The target is an XkdX family protein from Bacillales.

Target sequence: MAETLRQRLVRGYAYSIFVDGMRTFSGTNDSYHQEIKQYAAENFTVEQLDNALAKGWITQREYDDTVALRITDPEDPAIIQV

Starting antibody Fv, numbered sequentially along each chain: VH: QVQLVQSGAEVKKPGASVKVSCKAFGYTSTKVINHWVRQAPGQGLEWVGWIFTHNGNTKYAQKFQGRVTMTRDTSISTAYMELSRLRSDDTAVYYCARPGEEHYGGVMAVWGQGTMVTVSS VL: DIQMTQSPSSVSASVGDRVTIACRASQDISNNLNWYQQRPGKAPQLLIYAADSLESGVPSRFSGSGSGTDFTLTINSLQPEDFATYYCQQGYDEPLTFGGGTKLEIK

Backbone model:
Amino acid sequence: MAETLRQRLVRGYAYSIFVDGMRTFSGTNDSYHQEIKQYAAENFTVEQLDNALAKGWITQREYDDTVALRITDPEDPAIIQV
Amino acid sequence: QVQLVQSGAEVKKPGASVKVSCKAFGYTSTKVINHWVRQAPGQGLEWVGWIFTHNGNTKYAQKFQGRVTMTRDTSISTAYMELSRLRSDDTAVYYCARPGEEHYGGVMAVWGQGTMVTVSS
Amino acid sequence: DIQMTQSPSSVSASVGDRVTIACRASQDISNNLNWYQQRPGKAPQLLIYAADSLESGVPSRFSGSGSGTDFTLTINSLQPEDFATYYCQQGYDEPLTFGGGTKLEIK
């Protein structure tokens, strides 16, 4: 499955911010921020997100935004809808 | 207008334990790093550890490992720090502190008023 | 552990002076350096976070700079209420550590 160039950049930014701590949201073009949060919510564990906050790689707001995007049961649309 | 309110001053004998509380008001998130920092009279600031209120995970400075326990009760927005086997050099003001929304987890933006713990024989 | 070395340990200055306080980390901490003010008998208060970001409500005469291992706090045009003790603190790695403090006294 081939990624687009933009998708590769988003993935790279997400790993650099949430897993490696080598990049910040504030140091990354704003146009990618929502996609980075979405990628992290879909692809990283709660433990990885918690660590990124504790290590000071992301702000409290960035953490909260990302956690809010996580799907706890993707096969139950009622949870997603409220 | 976030605020942290701590329990009152304590006087303890060597060998006893103390449990300090820190109640949070005005926070929009319940998933916050809560730090504990102490300051002996006339001395600088010393980090004791943190608890993540989301899951109860903790990190303690090595000098306190085995003597400190941090817990929380999310139903009343309160974090606790218990220090056991107290010695005279544990005499200090104990602060809780937390980041705000725009801060990284290691930033101590909001501080409690402090709890004086005096350990004397 | 990351050691934070603050200098000077005390400074005597007059209202209106420019004061600079230095903080050095024992290893690269990127910009994860915070500054606090503590008035006698009070809890510390955040002044600067992320090396150079001014906390809301803090007067613009306070500024921070630096990255890596060397950081400074600058107070432009010292005011009477600025006489306090100042601490730097790294948030890069546990245990979180503070500098030894700088006591700013009125001359």

All structures and binding effects here come from computed models of the complex, not from measurements.

## Variant 1

What happens when VH S29Y and Y104H are made together?

The modelled interaction gets weaker, so the starting design remains the current lead. Originally, VH Tyr104 lies against target Gly56, Trp57, Ile58 and Thr59, while VH Ser29 grazes target Gln60 and Asp64. The variant cannot be placed reliably on the target, and neither mutation can be blamed alone.

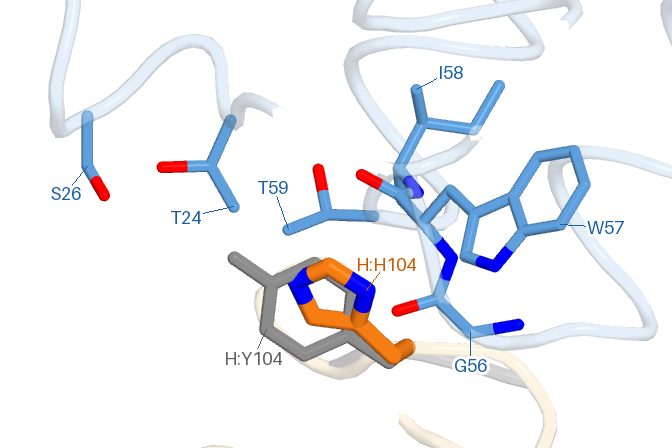
VH Y104H is laid onto the starting pose beside target Gly56 to Thr59, with the old side chain gray, the new one orange and target residues blue. Dashes in these pictures mark polar contacts in a single prediction; the text counts only contacts that most of the models share.

## Variant 2

Does VH K31R, one positive side chain for another, make a difference?

The calculation favors it, and it becomes the current lead. Like the lysine, VH Arg31 has a backbone hydrogen bond to target Gln60 and rests against Tyr63, but it also reaches target Val67. The longer side chain probably covers more of this helix's nonpolar surface.

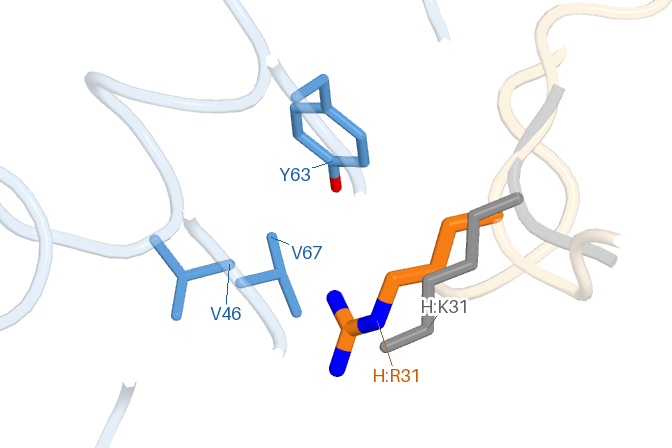
VH K31R is shown with target Val46, Tyr63 and Val67.

## Variant 3

How does the pair VH S29H and E102Q fare?

The modelled interaction is essentially unchanged, and neither mutation is kept. VH His29 loses the serine's hydrogen bond to target Asp64, and neutral VH Gln102 loses the salt bridge to target Arg61. Meanwhile VH Arg31 settles against target Ala78 and hydrogen-bonds to its backbone, which may offset those losses.

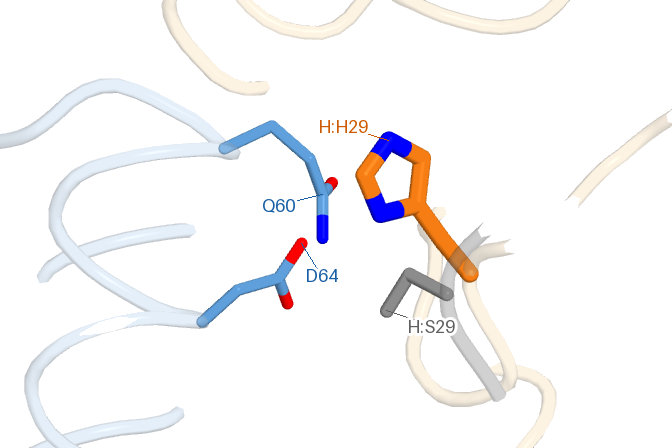
VH S29H appears beside target Gln60 and Asp64.

## Variant 4

What follows from combining VH E102R with Y104F?

The calculation shows no clear preference, so the current lead stays. VH Phe104 covers the same target stretch as tyrosine, Gly56 to Thr59, suggesting that the hydroxyl is dispensable. VH Arg102 replaces a salt bridge with a like charge near target Arg61. The contacts do not explain why the pair tolerates this.

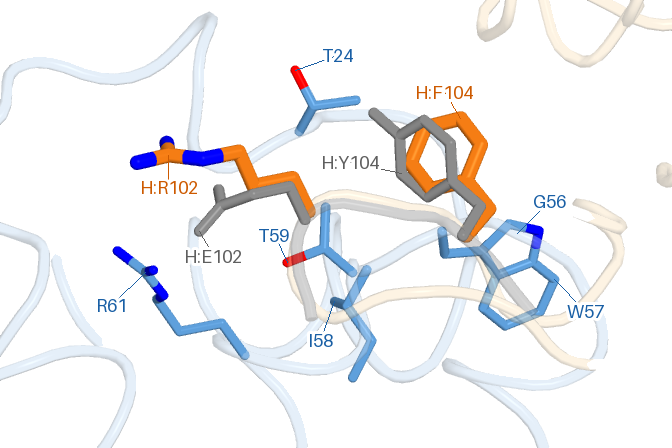
VH Y104F and E102R are shown with target Gly56 to Thr59 and Arg61.

## Variant 5

What do VH V32S and H103W do together?

The modelled interaction becomes far weaker, and both are dropped. In the current lead, VH Val32 brushes target Gln60, and VH His103 shares a backbone hydrogen bond with that same residue. A bulky tryptophan or the loss of a nonpolar valine might disturb the loops, but the variant has no dependable pose to reveal a cause.

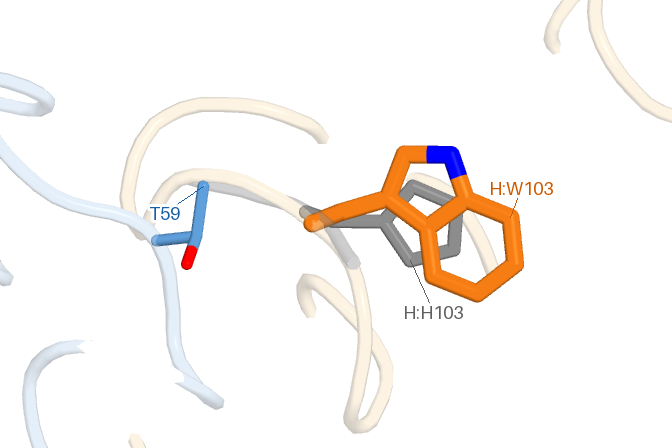
VH H103W is drawn near target Thr59.

## Variant 6

How does CDR-H1 respond to VH S29A and R31I?

This pair is disfavored by the calculation and set aside. VH Ala29 lacks the hydroxyl that bonded to target Asp64. VH Ile31 keeps the backbone bond to target Gln60 and the contact with Tyr63, but no longer reaches Val67. Either loss could contribute.

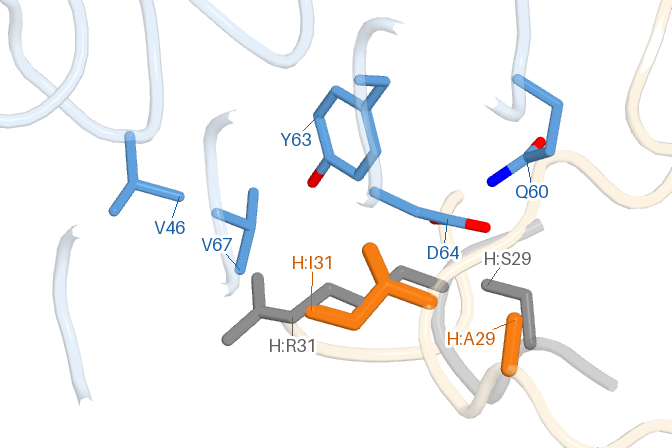
VH R31I and S29A appear with target Gln60, Tyr63, Asp64 and Val67.

## Variant 7

What is the effect of VH H103D alone?

It weakens the modelled interaction, so histidine stays. The backbone hydrogen bond to target Gln60 survives, and VH Glu102 even gains packing against target Arg61, so the contacts do not account for the result. A third consecutive acidic residue in CDR-H3 may be unfavorable for the loop.

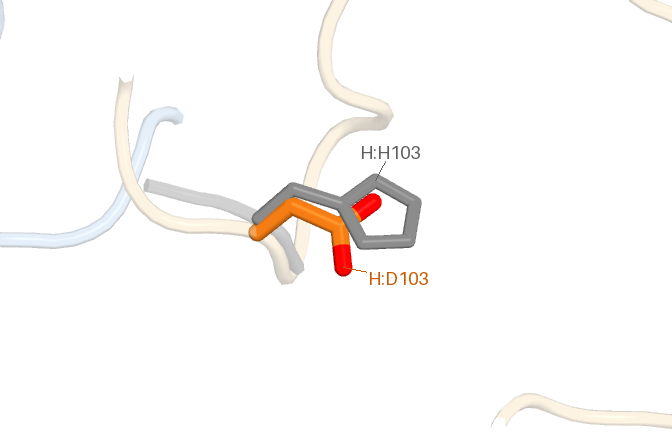
VH H103D is shown with no target residue near enough to draw.

## Variant 8

What does the added methyl group of VH G105A do?

The modelled interaction gets stronger, and the mutation joins K31R in the current lead. VH Gly105 made a backbone hydrogen bond with target Leu53, whereas alanine packs against that leucine. Salt bridges from VL Asp93 and Glu94 to target Lys55 disappear. Nonpolar contact, perhaps helped by a stiffer loop, seems to outweigh the polar losses.

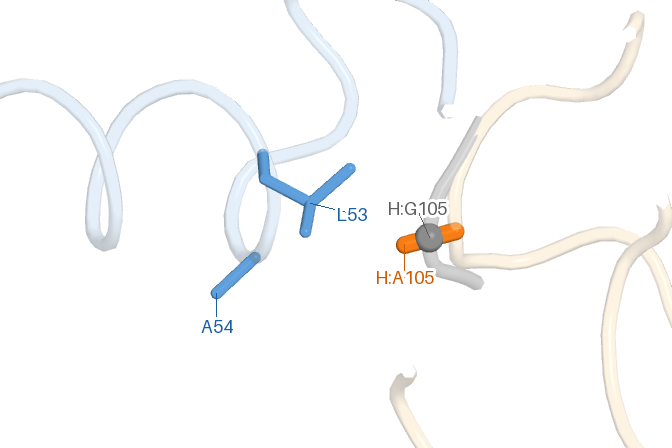
VH G105A sits beside target Leu53 and Ala54.

## Variant 9

What comes of changing both chains, with VH I33V and VL Y92Q?

The calculation disfavors the combination, and the current lead stands. VH Ile33 rests on target Ala54, which valine, one carbon smaller, hardly reaches. VL Tyr92 only skims target Lys55, and glutamine makes no lasting contact. Looser packing at target Ala54 is a plausible cause, though the two mutations are not separated.

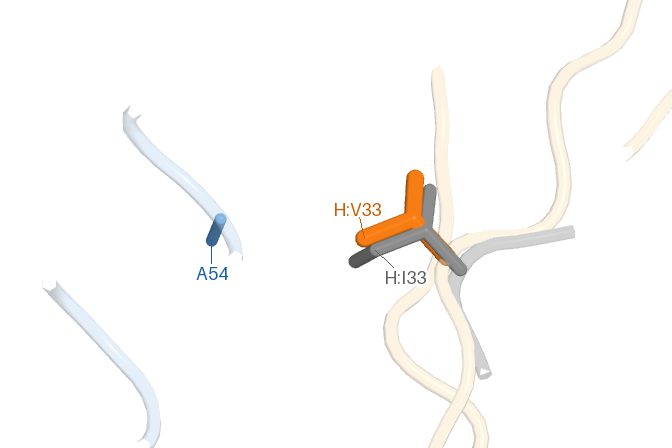
VH I33V is shown with target Ala54.

## Variant 10

How do VH T28I and E101R affect the complex?

The modelled interaction becomes far stronger, and both enter the current lead. VH Thr28 had no stable contact, but isoleucine lies against target Ile80 and Val82 and shares a backbone hydrogen bond with Ile80. VH Gly26 gains a backbone bond with target Val82, and VH Tyr27 meets target Ile79, a pattern resembling two paired strands. VH Ser29 also gains packing against target Gln60.

VH Arg101 keeps the glutamate's backbone bond and packing with target Arg61 and adds contact with target Ile79, although the salt bridge gives way to neighboring positive charges. Hydrogen bonds from VH Arg31 to target Tyr63 and VH Asn55 to target Asp50 are lost. Engaging the target's nonpolar C-terminal strand probably outweighs these costs, but neither mutation can take sole credit.

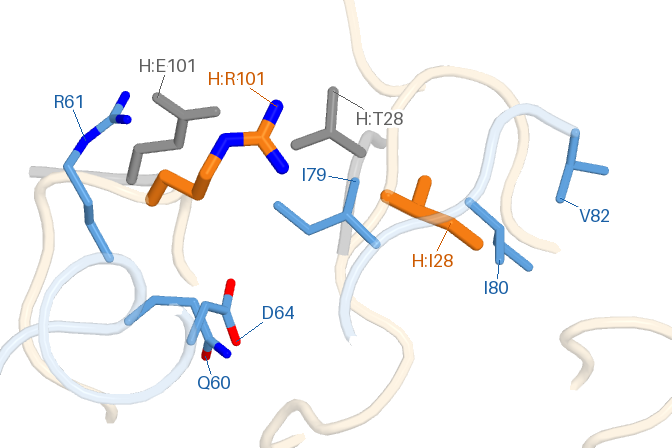
VH E101R and T28I appear with target Arg61, Ile79, Ile80 and Val82.

## Variant 11

Does removing a hydroxyl through VH Y27F matter?

The calculation rates it about the same, and tyrosine is retained. Either ring lies against target Ile79, so that contact appears not to need the hydroxyl. VH Asn55 regains its hydrogen bond to target Asp50 without evident benefit.

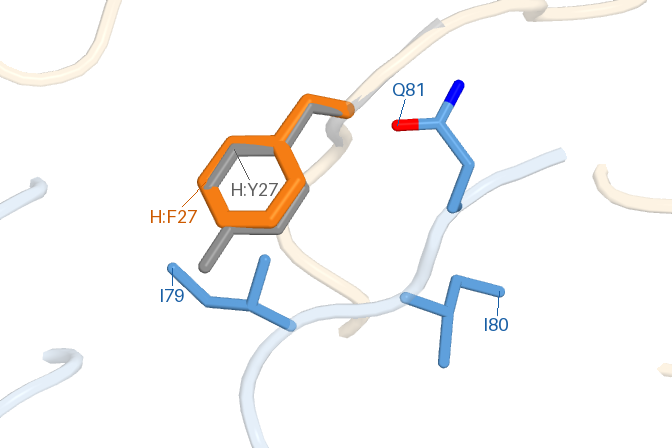
VH Y27F is drawn beside target Ile79, Ile80 and Gln81.

## Variant 12

What happens with two aliphatic replacements, VH E102I and Y104L?

A weaker modelled interaction results, and neither is carried forward. VH Ile102 gives up the salt bridge and packing with target Arg61, leaving only glancing contact. VH Leu104 still meets target Gly56, Ile58 and Thr59 but misses Trp57, and VH Arg101 loses target Ile79. The cost may be shared among these changes.

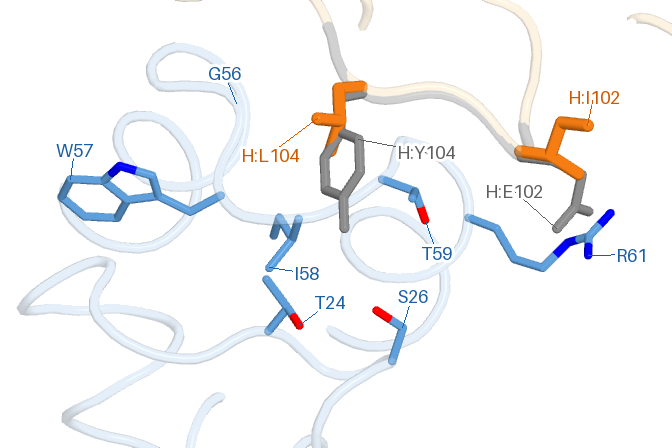
VH Y104L and E102I are shown with target Gly56 to Thr59 and Arg61.

## Variant 13

How does VH E102D, a shorter acid, compare?

It is disfavored by the calculation, so glutamate stays. Aspartate preserves the salt bridge to target Arg61 but no longer packs against it. Since the longer glutamine and arginine were tolerated in earlier pairs, reach may matter more than charge here.

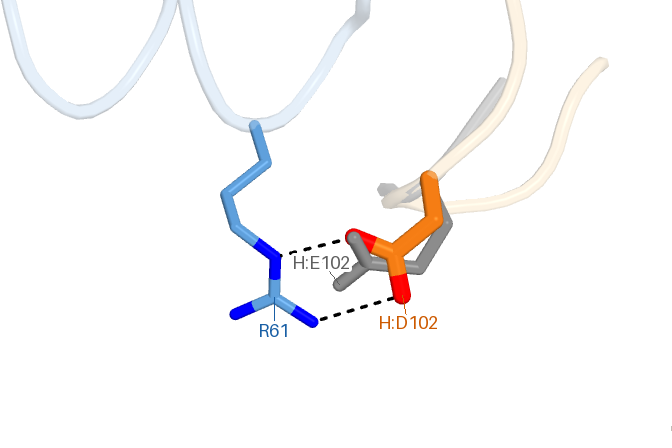
VH E102D appears next to target Arg61.

## Variant 14

What do VH T30E and R101S bring?

Together they weaken the modelled interaction, leaving the current lead in place. VH Thr30 hydrogen-bonds to the backbone of target Pro77 and Ala78 and nestles against Ala78 and Ile80, while glutamate holds no steady contact. VH Ser101 adds a hydrogen bond to target Arg61 but loses Ile79.

The backbone bonds to target Ile80 and Val82 also vanish, as does VH Tyr27's packing. Renewed hydrogen bonds to target Tyr63 and Asp50 apparently cannot make up for the loosened strand.

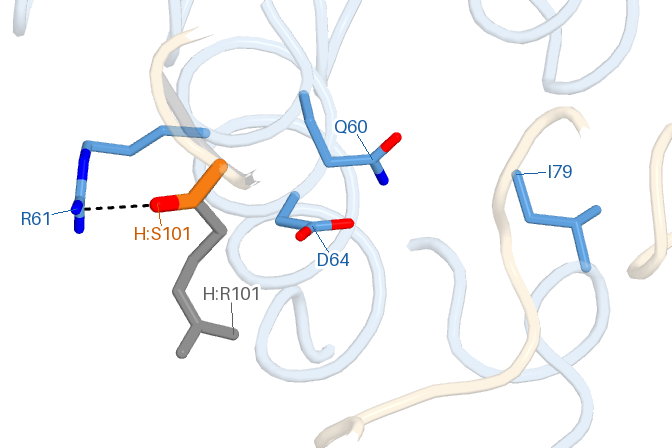
VH R101S is shown with target Gln60, Arg61, Asp64 and Ile79.

## Variant 15

What is the result of VH Y104N by itself?

The calculation disfavors it, and tyrosine remains. Of the target stretch from Gly56 to Thr59, the small polar asparagine touches only Gly56. VH Tyr27 and Ile28 also lose their hold on target Ile79 and Ile80, though contacts are gained with target Asp50, Ala54 and Tyr63. A large aromatic ring probably covers this patch best and may steady the wider pose.

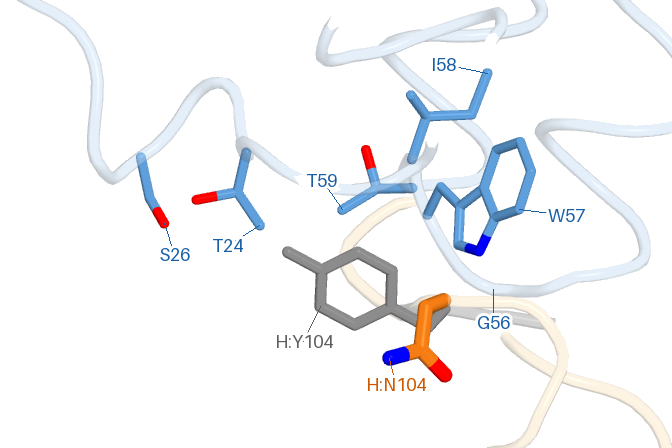
VH Y104N is drawn with target Thr24, Ser26 and Gly56 to Thr59.

## Variant 16

What happens when VH S29G removes a small side chain?

The modelled interaction weakens, so serine is kept. VH Ser29 packs against target Gln60 and hydrogen-bonds to Asp64, and glycine does neither. Backbone bonds to target Ile80 and Val82 and VH Tyr27's contact with target Ile79 go too, while bonds to target Tyr63 and Asp50 return. Histidine lost the Asp64 bond in an earlier pair without net cost, so glycine's flexibility may be part of the problem.

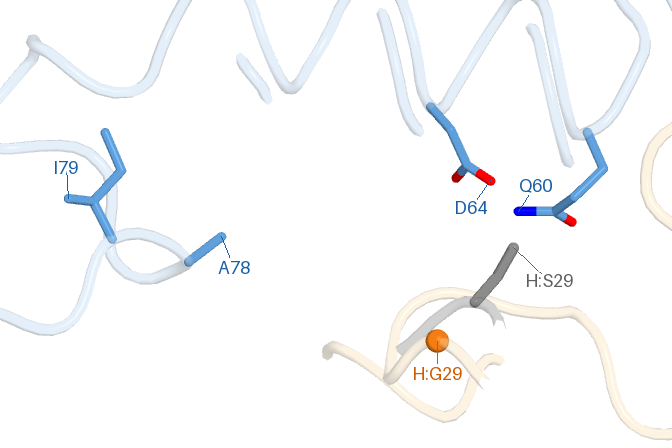
VH S29G appears with target Gln60, Asp64, Ala78 and Ile79.

## Variant 17

Does adding a charge to CDR-H2 with VH N57K change anything?

The modelled interaction stays about level, and the mutation is not adopted. Neither asparagine nor lysine makes lasting contact with the target, which likely explains the indifference.

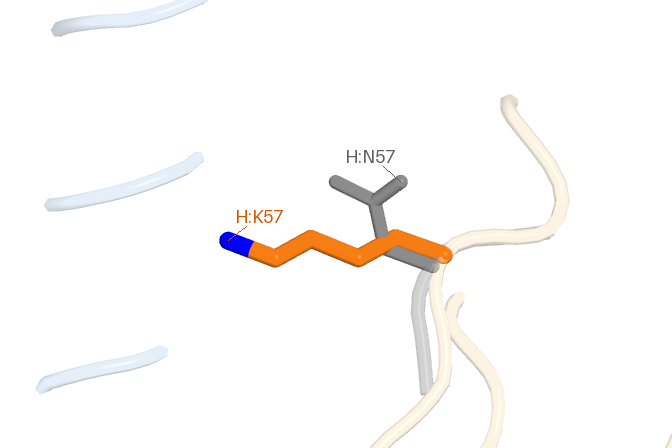
VH N57K is shown with no target residue within drawing range.

## The resulting design

The best design is variant 10, carrying VH T28I, K31R, E101R and G105A. The calculation favors it over the start by a wide margin.

Its sequence: VH: QVQLVQSGAEVKKPGASVKVSCKAFGYISTRVINHWVRQAPGQGLEWVGWIFTHNGNTKYAQKFQGRVTMTRDTSISTAYMELSRLRSDDTAVYYCARPGREHYAGVMAVWGQGTMVTVSS VL: DIQMTQSPSSVSASVGDRVTIACRASQDISNNLNWYQQRPGKAPQLLIYAADSLESGVPSRFSGSGSGTDFTLTINSLQPEDFATYYCQQGYDEPLTFGGGTKLEIK

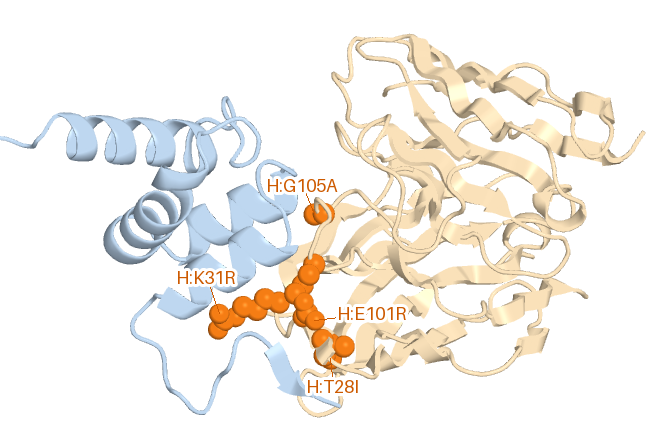
The whole final complex shows the target in pale blue, the binder in pale orange and side chains that differ from the start as orange spheres.

## What this target wants

The predictions favor an interface carried by VH, with CDR-H1 running along the target's C-terminal strand. They favor an aromatic ring at VH 27 against target Ile79, isoleucine at VH 28 against target Ile80 and Val82, and small hydroxyl side chains at VH 29 and 30 for target Asp64 and the backbone of Pro77 and Ala78. Long arginines at VH 31 and 101 reach target Val67 and Ile79, respectively. The evidence for VH 28, 30 and 101 comes only from paired mutations.

Around target Leu53 and Ala54, the models favor nonpolar packing from VH Ile33 and Ala105, alongside the unvaried VH Trp50 and Phe52. They also favor tyrosine or phenylalanine at VH 104 over target Gly56 to Thr59, histidine at VH 103, and glutamate's reach at VH 102 toward target Arg61.

The calculations argue against glycine at VH 29, aspartate at VH 102 or 103, and a small polar residue at VH 104. More broadly, they favor preserving close packing and backbone pairing over preserving every salt bridge.